The starting design was a nanobody (VHH) modelled against a RAMA domain-containing protein from Alphaproteobacteria. All structures and binding changes described here were computed by prediction, and none was measured in the laboratory.

Target sequence: MLRPGEVLTSVNGKAAKVRADGTLVADGVNGSIHQVGAALEGAPSCNGWTYWCFRRDGRVVPIDVLRQQLRAEMAERPG

Starting binder: QVQLQESGGGLVQAGGSLRLSCAASGRTDSIYEMAWFRQTPGKEREFVAAIEWGGGFTLYADSVKGRLTISRGNAKNTVSLQMNVLKPDDTAVYYCAAVSYNFYKPSYYWGQGTQVTVSS

Predicted structure:
């Protein structure tokens, strides 16, 4: 999943750092991936799974790929 | 430790509807997402739908978009799967799943499953 200290970015040039408890912090704002994204965009809500990106295999991709990978694992090894 | 109990399965004619429910008990405060998968004999389980606990965001497999709806149930720690316009291809055992995110090591739990049979 996400690692503490990892920096996440958005297409709008925003950045946030992953804290040890899995929340994000950016410029005096902290909270879930959803809360920080909403605060930085000035919006009532934000889907952080598709808003935040990280680098994997030299590509910048949405963090939602972590959930896609988990769902594939769950399907292959039920129980 | 999380226990999941599905209900609402059964036999229905094609074009019909069913509503599945899943109740979570045990250490539910660490659950961040609940999901439905389904399985036919001889195949791997197939993802159907998920709902994130914190933000309420949903995700659906392409094969079920527009026909199946995941939502939080009326009772605490429950989720529902509203299944409309059912097809024989929807026949499967439906499993509820819960994901407890540790951002280094996510854990997941399964229910025992509930049979859905759609007759033509």
């Amino acid at each position: 999943m996400l690692r503490p200290g990892e920096v996440l970015t958005s297409v709008n040039g925003k950045a946030a750092k992953v804290r040890a408890d899995g929340t994000l912090v950016a410029d005096g704002v902290n909270g879930s991936i959803h809360q920080v994204g909403a605060a930085l965009e000035g919006a009532p809500s934000c889907n952080g799974w598709t808003y935040w990106c990280f680098r994997r295999d030299g590509r910048v991709v949405p963090i939602d790929v972590l959930r896609q990978q988990l769902r594939a694992e769950m399907a292959e090894r039920p129980g | 430790q999380v226990q999941l109990q599905e209900s609402g399965g059964g036999l229905v004619q094609a074009g019909g509807s069913l509503r599945l429910s899943c109740a979570a008990s045990g250490r539910t405060d660490s659950i961040y997402e609940m999901a439905w998968f389904r399985q036919t004999p001889g195949k791997e389980r197939e993802f159907v739908a998920a709902i994130e606990w914190g933000g309420g965001f949903t995700l659906y497999a392409d094969s079920v978009k527009g026909r199946l709806t995941i939502s939080r149930g009326n009772a605490k720690n429950t989720v529902s799967l509203q299944m409309n316009v059912l097809k024989p291809d929807d026949t499967a055992v439906y499993y509820c799943a819960a994901v407890s995110y540790n951002f280094y090591k996510p854990s997941y739990y399964w229910g025992q499953g509930t049979q859905v049979t759609v007759s033509s």

Residues are numbered sequentially along each chain, without an antibody numbering scheme. The binder's CDR3 lay across the target's N-terminus and the helix bearing L70 and M74, while framework residues F37, R45, F47 and W110 covered the target's R71, M74, A75 and P78. In CDR1, E33 formed a salt bridge with target R67, and CDR2 sat beside target H34. Each variant was compared with the best design up to that point, termed the parent sequence.

## Y108R

Y108, in CDR3, packed against target L70 and M74. Carrying Y108R, the binder was predicted to bind the target less readily. No reliable pose emerged. In this background, arginine may have been unable to make up for the ring's hydrophobic contact. The starting design remained the parent sequence.

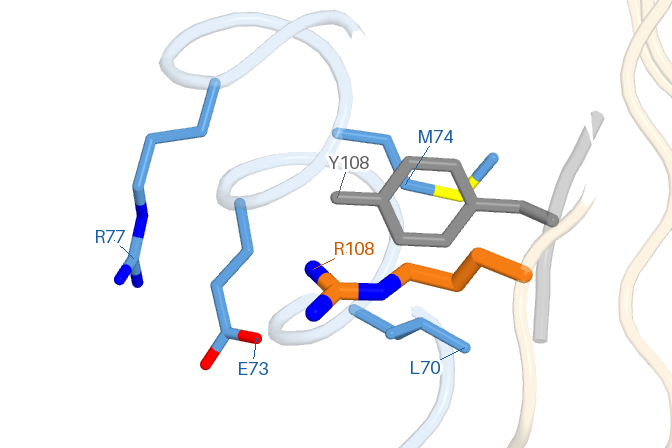
Y108R beside target L70, E73, M74 and R77, with the old side chain in gray, the new one in orange and target residues in blue. Here and below, any dashes link polar atoms that lie close in one sampled model; the text follows the consensus of the predictions, so the two can differ.

## Y101P

Y101, also in CDR3, rested on target M1. Predicted binding by the Y101P variant trailed that of the parent sequence. Proline made no persistent target contact, and its ring may also have constrained the loop backbone unfavorably. The mutation was dropped.

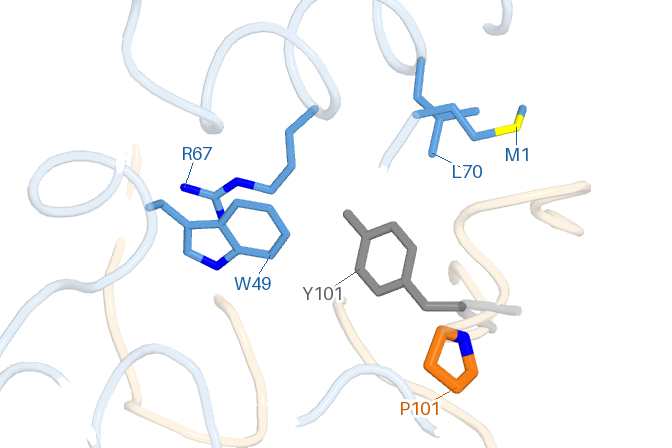
Y101P with target M1, W49, R67 and L70.

## F57H

F57, in CDR2, lay against target H34, C46 and N47. The F57H variant was predicted to engage the target less strongly than the parent sequence did. Its placement was uncertain, but the smaller, more polar ring probably covered this patch less well. F57 was retained.

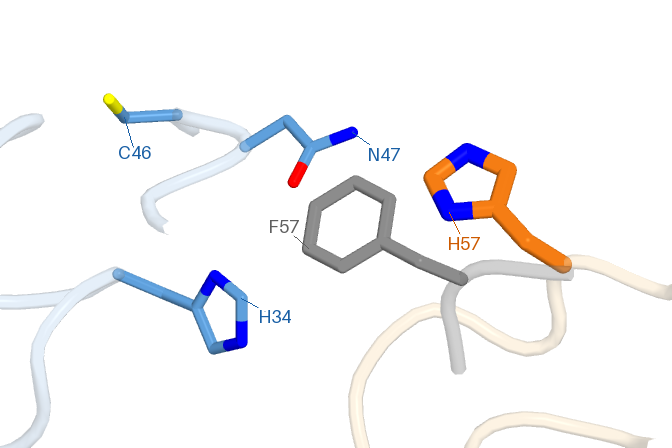
F57H with target H34, C46 and N47.

## G55A

G55, in CDR2, only grazed target H34. With G55A, the binder was expected to bind the target about as before. The added methyl group packed on H34, apparently fitting without contributing much. The parent sequence was unchanged.

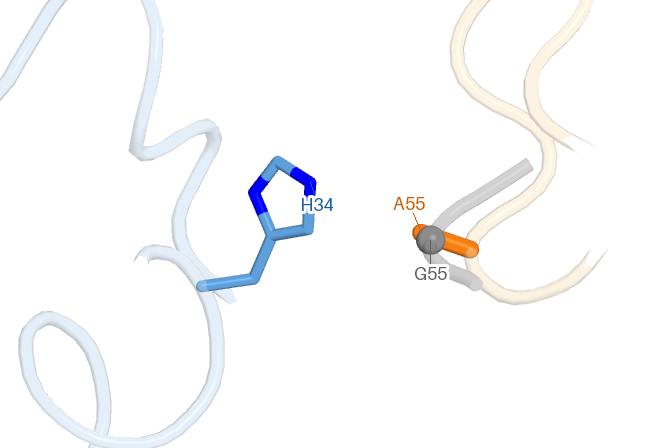
G55A beside target H34.

## E33H

E33, in CDR1, was paired with target R67. Computed binding by the E33H variant fell far behind that of the parent sequence. No dependable pose was found. Histidine is mostly neutral at physiological pH, so loss of the salt bridge was the likely cause. E33 was kept.

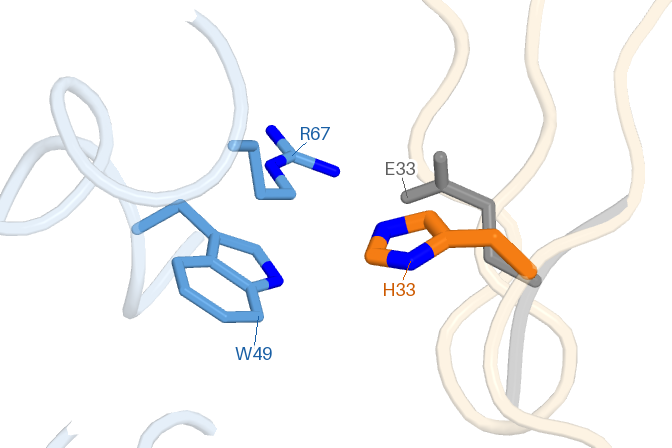
E33H in superposed structures, with target W49 and R67.

## G54E, Y104L and Y108R

G54, in CDR2, had no consistent target contact. In CDR3, Y104 packed on target P4, and Y108 on target L70 and M74. The combined variant was predicted to engage the target more strongly than the parent sequence did, and replaced it.

E54 hydrogen-bonded to target S32 and packed on H34. L104 settled against target L2, V18 and G22, while R108 formed a salt bridge with target E73 and lay on M74. Elsewhere, binder E52 gained packing on target W49, and binder N102 gained hydrogen bonds to the backbone of target A20 and D21. No single mutation could be credited, although the earlier setback with Y108R alone suggested that arginine's effect depended on its companions.

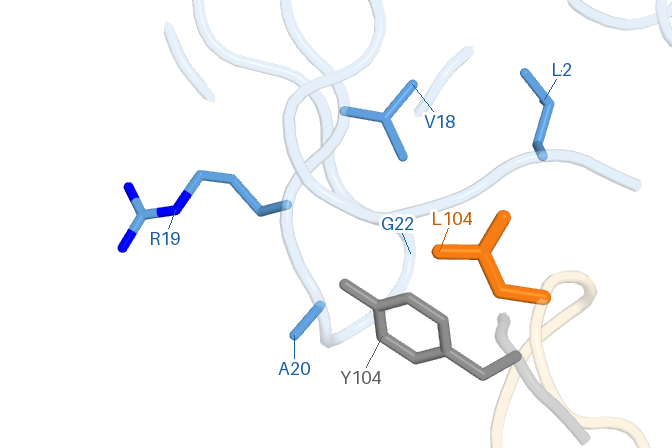
Y104L in superposed structures, with target L2, V18, R19, A20 and G22.

## E52G, E54S and L104V

In CDR2, E52 hydrogen-bonded to and packed on target H34 and W49, and E54 contacted target S32 and H34. L104, in CDR3, covered target L2, V18 and G22. Given all three mutations, the binder was predicted to bind far less readily, and they were discarded. The complex could not be placed reliably. Removing both carboxylates while shortening the leucine probably weakened separate parts of the interface, in unknown proportions.

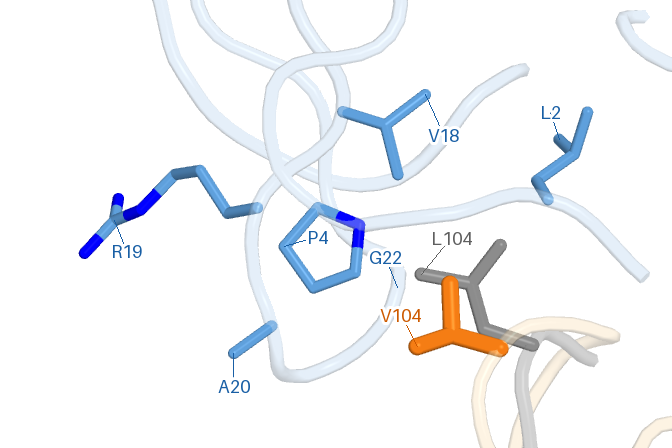
L104V with target L2, P4, V18, R19, A20 and G22.

## E33M, F103L and L104G

Binder E33 now formed salt bridges with target R67 and R71. In CDR3, F103 occupied a largely hydrophobic pocket of target L2, G22, I33, W49, I63 and L66, with L104 alongside. Modelled binding by this variant trailed that of the parent sequence by a wide margin. No trustworthy pose resulted. Losing the charge, the aromatic ring or the leucine side chain could each have contributed, and none of the mutations was kept.

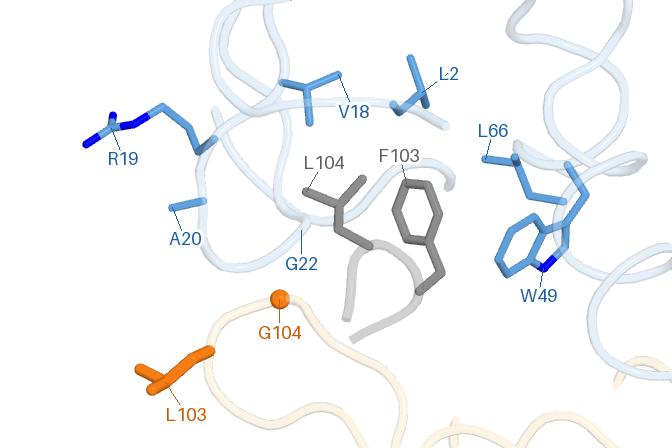
F103L and L104G in superposed structures, with target L2, V18, R19, A20, G22, W49 and L66.

## L104V

Here L104, resting on target L2, V18 and G22, was mutated alone. The L104V variant was expected to engage the target less strongly than the parent sequence did. Valine touched target L2 and P4 but no longer reached V18 or G22. Binder F103 exchanged its packing on target L2 and G22 for R67 and L70, gaining a backbone hydrogen bond with L2, and binder N102 lost its bond to target A20. Leucine's reach and shape probably helped seat the whole loop, and it was retained.

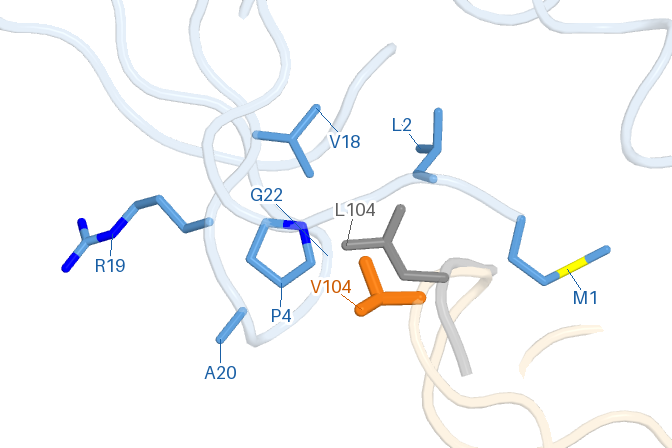
L104V with target M1, L2, P4, V18, R19, A20 and G22.

## E52D

E52, in CDR2, made hydrogen bonds and packing contacts with target H34 and W49. Bearing E52D, the binder was predicted to bind the target far more readily, and this variant became the parent sequence. Aspartate preserved the hydrogen bonds and the H34 packing. Packing on W49 disappeared, as did the salt bridge between binder E33 and target R71. The contacts did not explain the gain, though a shorter side chain may have made the same bonds with less loss of flexibility.

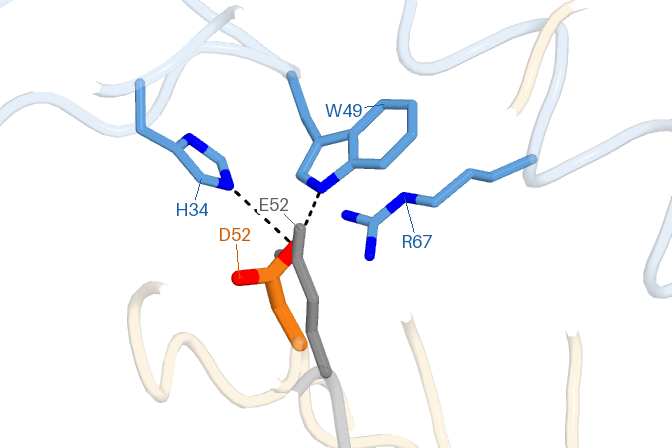
E52D with target H34, W49 and R67.

## W53L

W53, in CDR2, made no lasting contact with the target. Predicted binding by the W53L variant surpassed that of the parent sequence, and the mutation was carried forward. Leucine made no lasting contact either, so any benefit was presumably indirect, perhaps through the conformation of the loop.

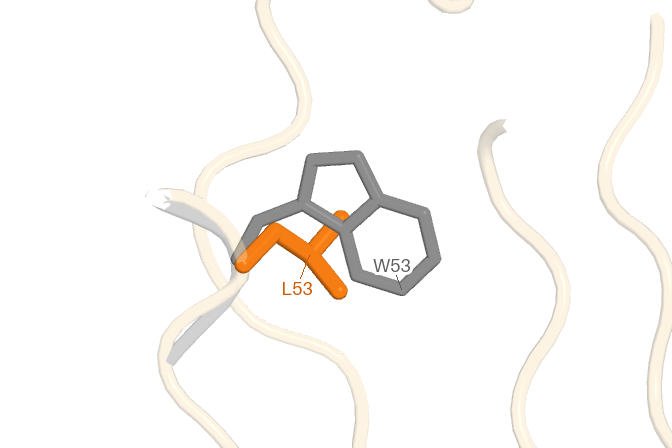
W53L, with no target residue near enough to be drawn.

## D52R

Binder D52 hydrogen-bonded to target H34 and W49 and packed on H34. The D52R variant was computed to engage the target far less strongly than the parent sequence did. Its pose was unresolved. Arginine is long, positive and a hydrogen-bond donor, so it was probably ill-suited to a site that had accommodated a compact acceptor. D52 stayed.

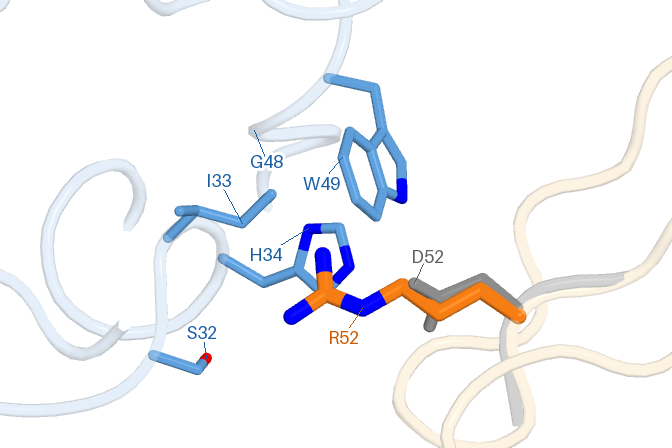
D52R in superposed structures, with target S32, I33, H34, G48 and W49.

## F103L, L104V and R108Y

In CDR3, F103 filled its pocket, L104 now covered target L2, P4, V18, A20 and G22, and R108 had only its packing on target M74. With these mutations, the binder was predicted to bind far less readily, and the set was dropped.

L103 packed only on target L2, I33 and W49, with a backbone hydrogen bond to L2. V104 reached only target L2 and P4, and Y108 lay on target L70 and M74. Binder N102 and W110 lost their hydrogen bonds to the target backbone at A20 and P78, respectively. Underfilling by the smaller side chains was a plausible cause, but could not be separated from the effect of R108Y.

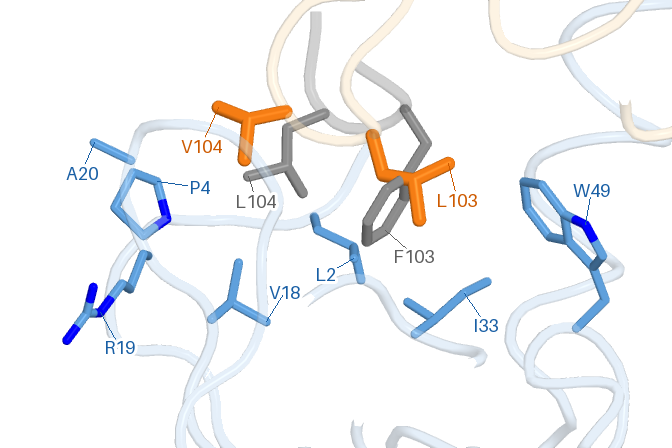
F103L and L104V with target L2, P4, V18, R19, A20, I33 and W49.

## R108L

R108, the CDR3 residue lying on target M74, was next mutated alone. Modelled binding by the R108L variant fell well short of that of the parent sequence. Leucine packed on target L70 and M74, but the binder shifted and its N102 lost the hydrogen bonds to target A20 and D21. The added hydrophobic contact seemed to come at the expense of the loop's fit elsewhere. R108 was retained.

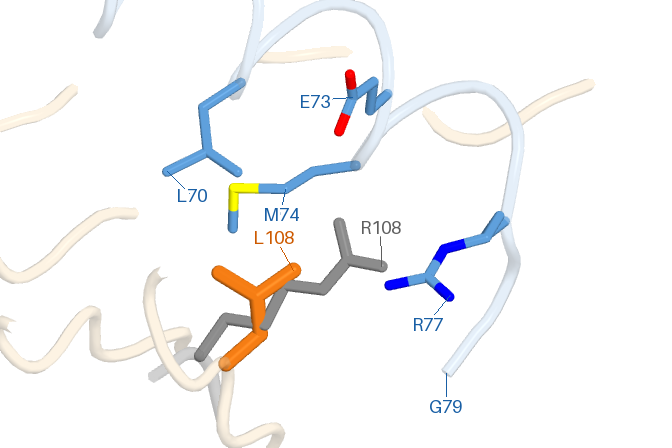
R108L with target L70, E73, M74, R77 and G79.

## R108Y

This mutation restored the starting tyrosine in place of the arginine on target M74. The R108Y variant was predicted to engage the target far less strongly than the parent sequence did, and was set aside. Tyrosine packed on target L70 and M74 and hydrogen-bonded to the backbone of R77, yet binder N102 again lost its bonds to target A20 and D21. Although tyrosine had been preferred in the starting design, arginine apparently better suited the remodelled interface.

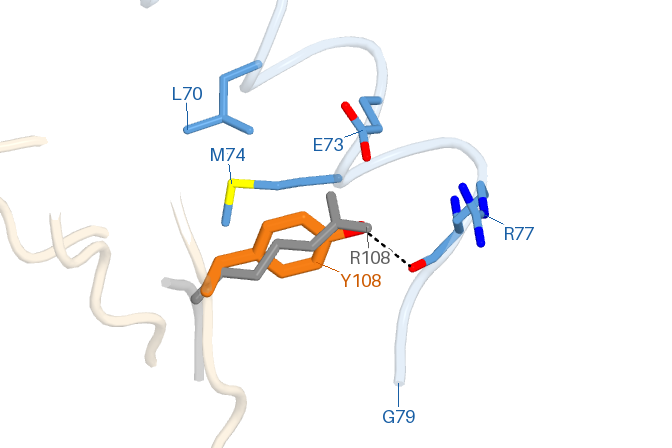
R108Y with target L70, E73, M74, R77 and G79.

## G55P, L59P and L104K

In CDR2, G55 and L59 only brushed target H34 and R71, respectively. L104, in CDR3, covered the target patch around L2 and V18. Carrying all three mutations, the binder was expected to bind far less readily, and the parent sequence stood.

P55 packed on target H34, P59 stayed marginal at R71, and K104 left its patch, barely reaching target M1. Binder D52 lost its contacts with target H34 and W49 and paired with R67 instead. The prolines may have distorted CDR2, and a charged lysine probably suited the nonpolar patch poorly, but these effects were not isolated.

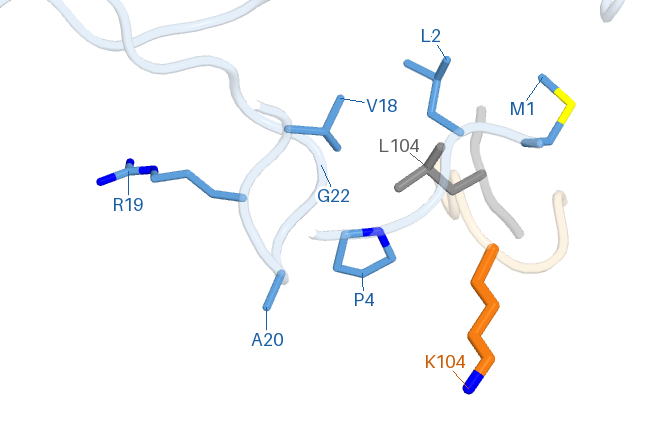
L104K with target M1, L2, P4, V18, R19, A20 and G22.

## Resulting design and target preferences

The best design overall carried E52D, W53L, G54E, Y104L and Y108R. Its interface was modelled with confidence, and its predicted binding far exceeded that of the starting design.

Final binder: QVQLQESGGGLVQAGGSLRLSCAASGRTDSIYEMAWFRQTPGKEREFVAAIDLEGGFTLYADSVKGRLTISRGNAKNTVSLQMNVLKPDDTAVYYCAAVSYNFLKPSRYWGQGTQVTVSS

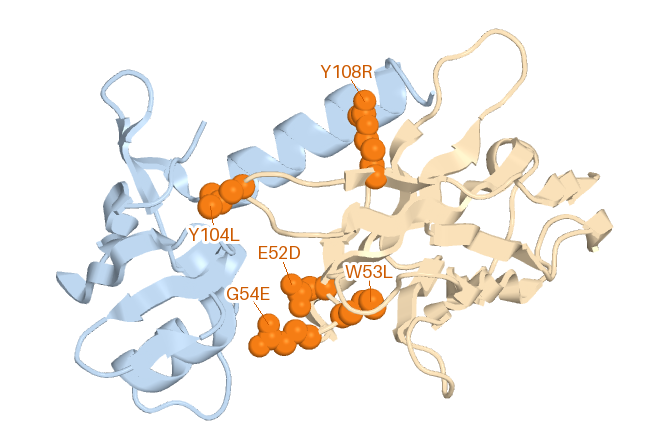
The whole final complex, with the target in pale blue, the binder in pale orange and side chains that differ from the start as orange spheres.

The predictions favored acidic binder residues at position 33, facing target R67, and at position 52, where the short aspartate beside target H34 and W49 did best. They preferred phenylalanine to histidine at 57, and leucine to tryptophan at the non-contacting 53. E54 added a hydrogen bond to target S32, though its own contribution was not isolated.

In CDR3, the favored arrangement placed F103 in the hydrophobic pocket, L104 over target L2 and V18, and N102 against the backbone of target A20 and D21. F103 was only ever replaced alongside other residues, so the case for it rested mainly on its contacts. Arginine was favored at 108, but only in the background containing E54 and L104. The untested framework residues F37, R45, F47 and W110 continued to cover the target from R71 to P78.

The predictions argued against removing the charge at 33, reversing it at 52, shortening L104 or placing proline at 101. They also disfavored adding local packing at 108 when it cost the N102 hydrogen bonds to the target backbone.